The starting design is a 93-residue helical minibinder that lies against a helix-turn-helix transcriptional regulator from Enterobacterales, mainly through its first two helices. All structures and binding outcomes described here are computed, not measured.

Target, possibly a single domain of the protein: MTLLTLKITYKTGFELKLWRRGMNWDQERAAEELGVSVRTYKRYEKAQNIAKLIELATFALSTKMTKE

Starting design: SEEIIRQLERILRNAKEAAIAIRETIRTSKDREFLKILENYVQNQINFMKAVIDALKEEKPKSEEERRRYEKLIKDFEDMIKIYRKLLSRLKQ

The predicted pose of the binder on its target:
Amino acid sequence: MTLLTLKITYKTGFELKLWRRGMNWDQERAAEELGVSVRTYKRYEKAQNIAKLIELATFALSTKMTKE
Amino acid sequence: SEEIIRQLERILRNAKEAAIAIRETIRTSKDREFLKILENYVQNQINFMKAVIDALKEEKPKSEEERRRYEKLIKDFEDMIKIYRKLLSRLKQ
């Protein structure tokens, strides 16, 4: 099995927001982890759909141990 | 809204399929590094599902039908969390 066969992916801004809350991150931290500005990240959470690149980045971050 | 409900139902279906694949991987794999990656993934999926439940409980349904659908989703995510906690327990052994 490869990690890419796991189909739990976040496709909407709403799902992205819940993913972030599950990670126990504020928007500033999520922006830092994704390598974007906070303003850009806030736009992602409001979007009906998020870019495939961001969808894949959140999947990758979900395989890492969360640091405080 | 109907779109949010459809997306959460998609997530539940995918979570069930993932659980089957993860359980089989736990049974067959000896790759400790890969199993640690999987442990992190499972923990983070549990955390996400908890956030979904919290969000559904905070929503104000606009109809009795919407209320029932939210309550069903909450129950389904609670059941899925139970499944994922068992997987997590096995991964931590």

On binder helix 1, I4, Q7 and I11 meet target F14, T12 and E15 respectively, and R10 forms a salt bridge with that glutamate. On helix 2, Y41 rests on target L6, I8 and F59, and F48 on target Y10, L18 and W19, while N40 and N44 hydrogen-bond to the target backbone near its C-terminus. Each candidate makes replacements in the current lead, initially this design.

The interaction made by the Y41L candidate is predicted to be far weaker than that of the current lead. Besides its nonpolar packing, Y41 has a backbone-to-backbone hydrogen bond with target S62. The leucine version cannot be placed reliably, which suggests that the smaller side chain is insufficient in this setting.

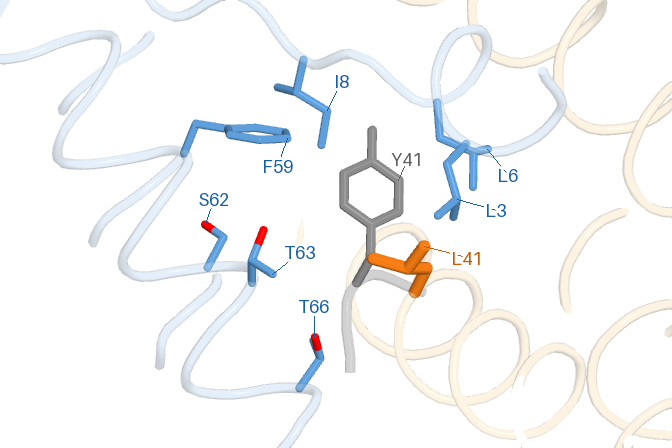
Y41L near target L6, I8 and F59, with the old side chain gray, the new one orange and target residues blue. Here and below, any dashes link polar atoms that lie close in one sampled model; a bond that most other predictions lack is treated as absent in the text.

With N14Y+E17A, the target is expected to be engaged far less well. On helix 1, N14 lies against target K7 and hydrogen-bonds to its backbone, whereas E17 only grazes it. No dependable binding mode emerges. Loss of the asparagine's bond is a plausible cause, though neither replacement is tested alone.

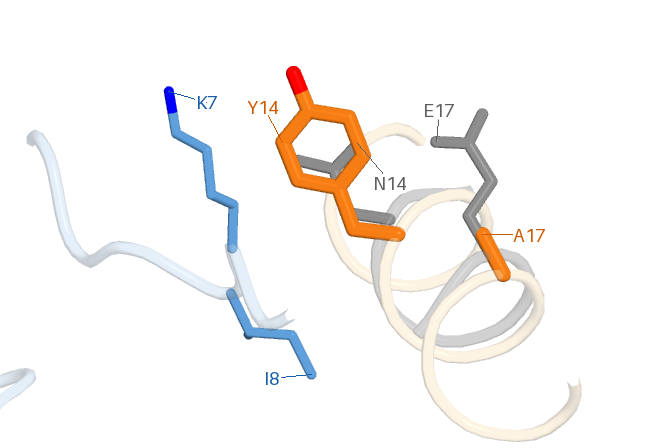
N14Y+E17A beside target K7 and I8.

Versus the current lead, N44V+V52Y is predicted to bind far worse. N44 hydrogen-bonds to target T66 and the backbone of S62 and K64, while V52 touches target L18. The candidate's placement is uncertain. Valine cannot form side-chain hydrogen bonds and tyrosine may crowd its site, so either could be responsible.

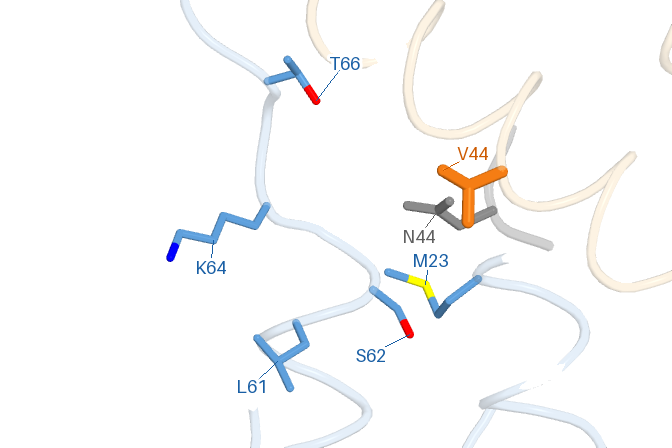
N44V among target M23, S62, K64 and T66.

For F34M+D54F, the computed outcome is greatly weakened binding. At opposite ends of helix 2, F34 covers target M1 and L3, and D54 brushes target R21. Without a trustworthy model of the new complex, the effects of losing the ring and losing the charge cannot be separated.

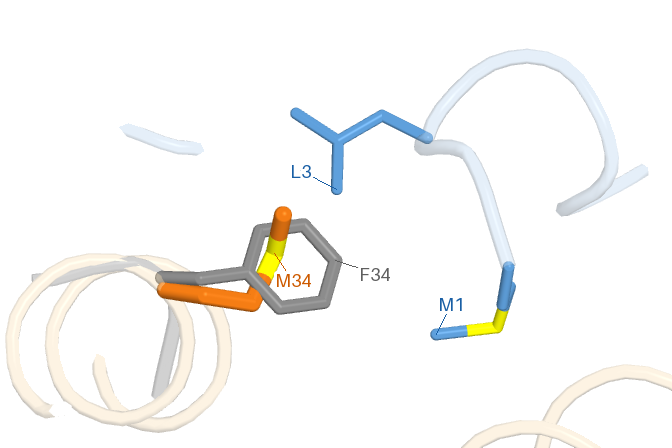
F34M overlaid on the earlier design's pose, near target M1 and L3.

With A55F in place, predicted binding rises. This helix 2 alanine reaches only target L18, whereas phenylalanine spans target F14 and L18. Binder L8 also gains contact with target F14, although A51 and V52 lose theirs with target L18. The ring probably covers this hydrophobic patch more fully. A55F is carried forward.

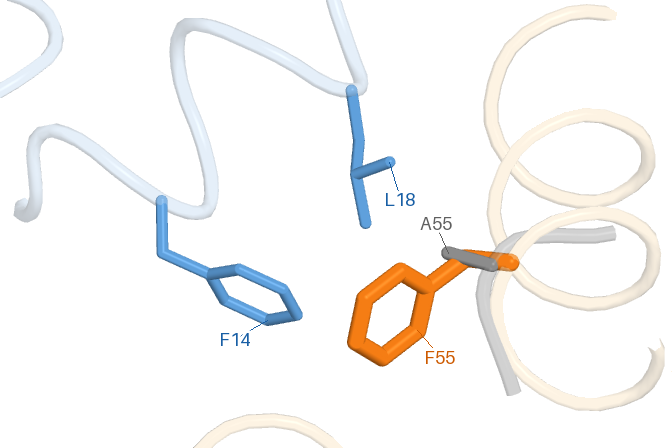
A55F beside target F14 and L18.

The modelled interaction of the F48E candidate loses much of the current lead's strength. F48 sits against target Y10, L18 and W19, and with glutamate the binder finds no convincing position. A carboxylate is costly to bury and is likely a poor substitute for a ring among these largely nonpolar groups.

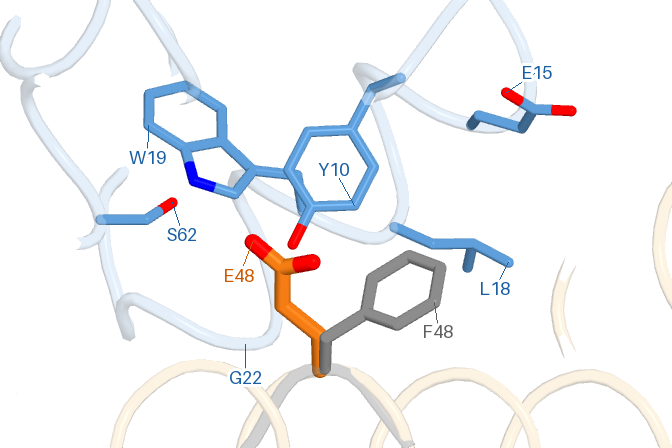
F48E overlaid on the earlier design's pose, near target Y10, L18 and W19.

With Q7F, predicted engagement of the target is far poorer. In the current lead, Q7 on helix 1 both touches and hydrogen-bonds to T12 in a target loop. Phenylalanine keeps the contact but loses the bond, suggesting that polar pairing matters more here than added bulk.

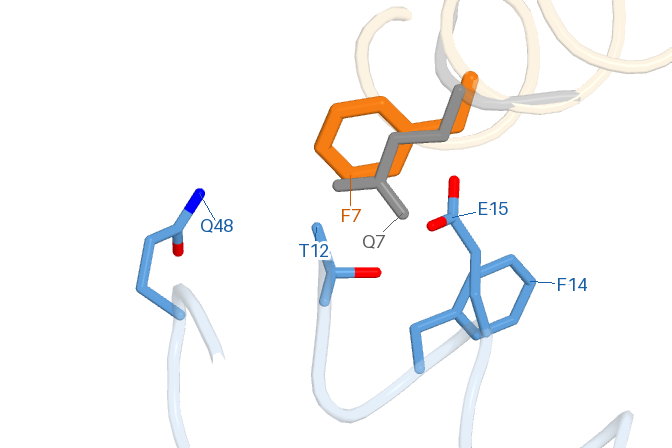
Q7F near target T12, F14 and E15.

Compared with the current lead, A21V is expected to bind about equally well. Alanine on helix 1 scarcely reaches target M1, while valine settles against target M1 and L6. The extra contact brings no evident benefit, and A21 stays.

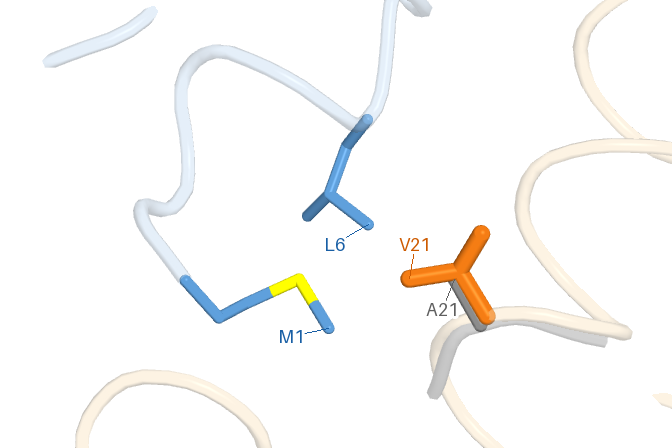
A21V beside target M1 and L6.

For I37L, computed binding is essentially unchanged. Both isomers lie against target L3 and T63, and binder Y41 picks up contact with the same threonine. The site appears indifferent to this change in branching, and the replacement is not kept.

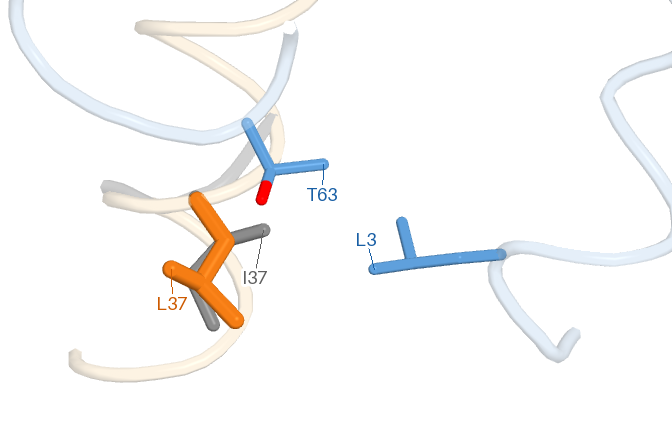
I37L beside target L3 and T63.

With Q7K+F55L in place, predicted binding falls. Lysine leans on target F14 and gives up the hydrogen bond to target T12. Leucine still meets target F14 and L18, but binder N44 loses its bond to the backbone of target K64. Lost polar pairing, the smaller side chain at 55, or both could account for the decline.

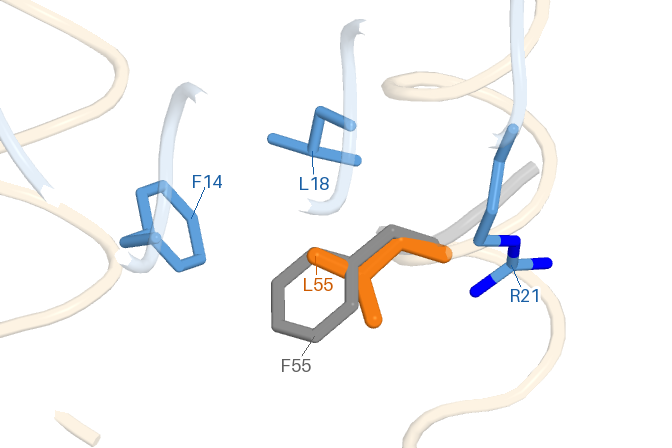
F55L near target F14, L18 and R21.

The Y41W+A51F candidate makes a far weaker predicted interaction than the current lead. Beforehand, Y41 contacts target L6, F59 and S62 and bonds to the backbone of target I8, while A51 touches target R21. Afterward, no reliable arrangement is found. Both helix 2 side chains grow, so crowding at either site is possible.

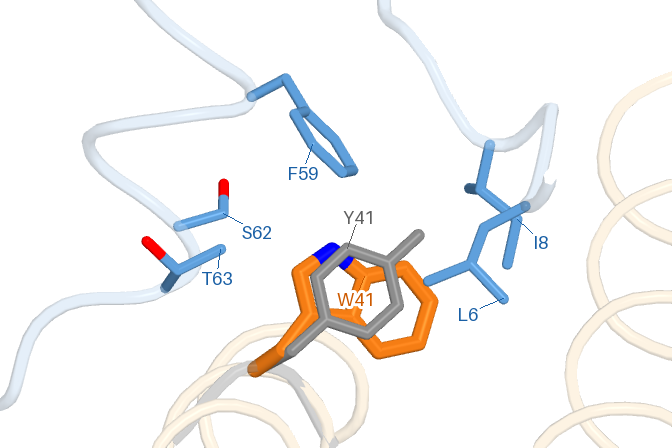
Y41W overlaid on the earlier design's pose, near target L6, I8 and F59.

With I37K+N40I, the target is predicted to be engaged better. Isoleucine at 40 gives up a hydrogen bond to the backbone of target T63 but stays against target T63, K64 and M65. Lysine at 37 largely withdraws from target L3 and T63. Elsewhere, binder A18 gains target L6 and Y41 gains target T63, while N44 loses its bond to the target K64 backbone. Nonpolar packing at 40 may outweigh the losses, but the credit belongs to the pair. Both join A55F in the current lead.

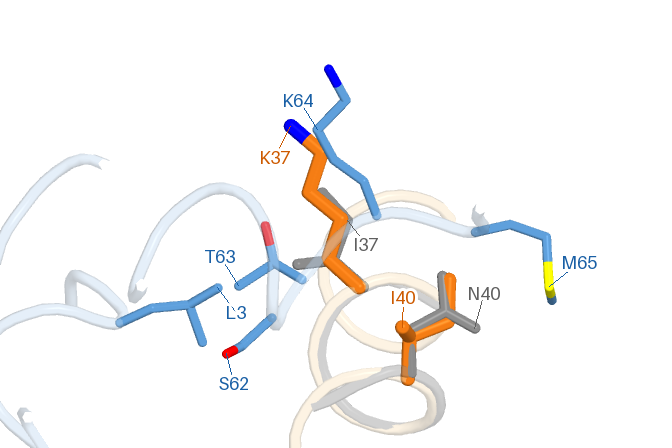
I37K+N40I near target L3, T63, K64 and M65.

Against this lead, Q7F+I11Y is modelled as binding far worse. Position 7 leaves target T12 for E15, and position 11 leaves target E15 for I8. Binder L8, R10 and A18 lose their contacts with target F14, K11 and I8 respectively. Helix 1 seems to be displaced, at a cost not repaid by new L38 contacts with target M1 and L3 or an E58 salt bridge to target R21.

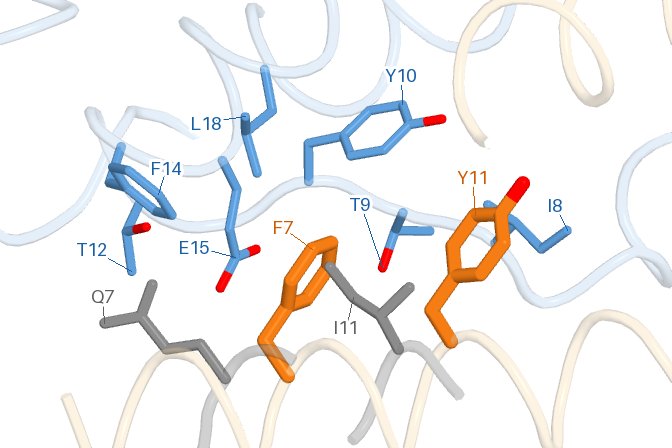
Q7F+I11Y near target I8, T12, F14 and E15.

For I40E, the prediction is sharply weakened binding. Glutamate still lies along target T63, K64 and M65, binder K36 gains target M65, and N44 loses target M23. These small shifts hardly explain so large a drop, though a negative charge may be poorly tolerated against the nonpolar parts of this segment.

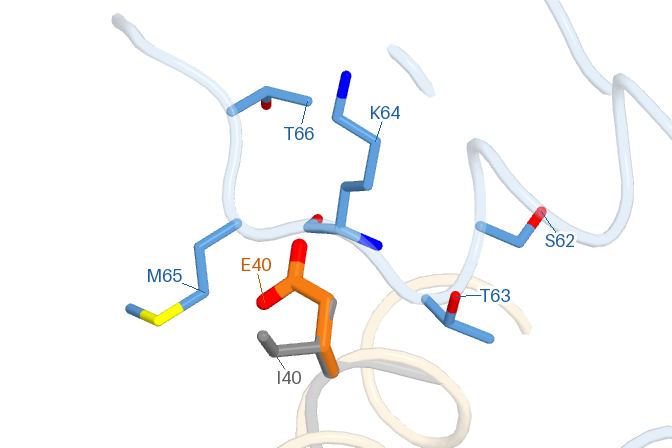
I40E beside target T63, K64 and M65.

With Q45N in place, expected binding stays about level. The shorter amide on helix 2 keeps contact with target I8 but no longer hydrogen-bonds to target Y10. Binder A18 and T25 also part from target L6 and M1 respectively. These interactions appear dispensable here, but with nothing gained, Q45 stays.

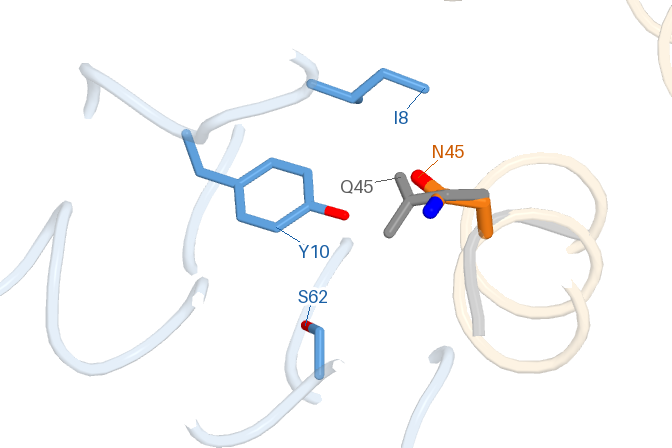
Q45N near target I8, Y10 and S62.

Made in the current lead, Y41L gives an interaction that gains predicted strength. Leucine keeps tyrosine's contacts with target I8, F59 and T63 and adds target S62, while giving up target L6 and the bond to the target I8 backbone. Binder L38 gains target L3, and R10 loses its packing against target K11. The same replacement fares far worse in the starting design, so its value depends on context. Possibly A55F and I37K+N40I steady the complex enough for a compact side chain to fit well. Y41L is kept.

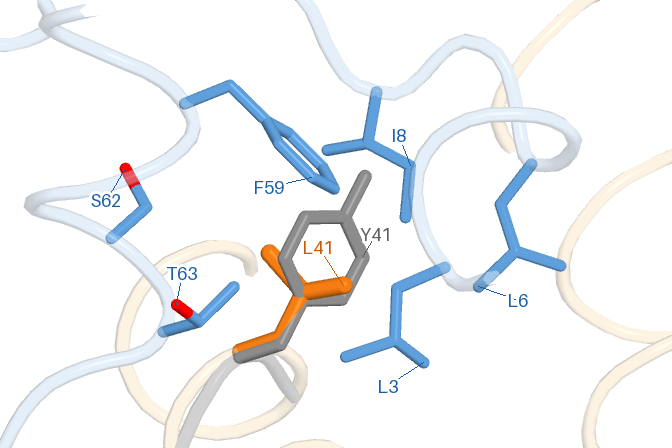
Y41L among target I8, F59, S62 and T63.

The best design overall carries I37K+N40I+Y41L+A55F, all on helix 2. It is predicted to bind far better than the start, and its interface is modelled with confidence.

Final design: SEEIIRQLERILRNAKEAAIAIRETIRTSKDREFLKKLEILVQNQINFMKAVIDFLKEEKPKSEEERRRYEKLIKDFEDMIKIYRKLLSRLKQ

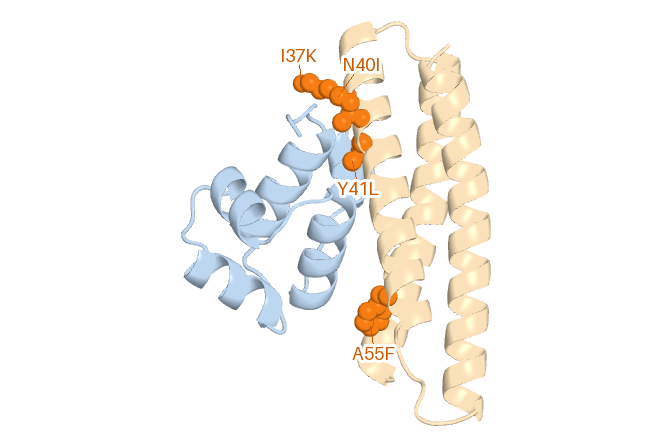
The final complex, with the target pale blue, the binder pale orange and side chains that differ from the start as orange spheres.

For this target, the predictions favor a largely hydrophobic face on binder helix 2. This means phenylalanine at 48 against target Y10, L18 and W19, phenylalanine at 55 reaching target F14, and isoleucine at 40, introduced together with lysine at 37, along target T63 to M65. With these present, leucine is preferred to tyrosine at 41. The predictions also favor retaining Q7 for its hydrogen bond to target T12 and, on the less direct evidence of paired replacements, N44 against the target backbone, along with N14 and F34. Conservative changes at 21, 37 and 45 matter little. The choices to avoid are glutamate at 40 or 48, phenylalanine at 7, and bulky aromatics at 41 and 51 together.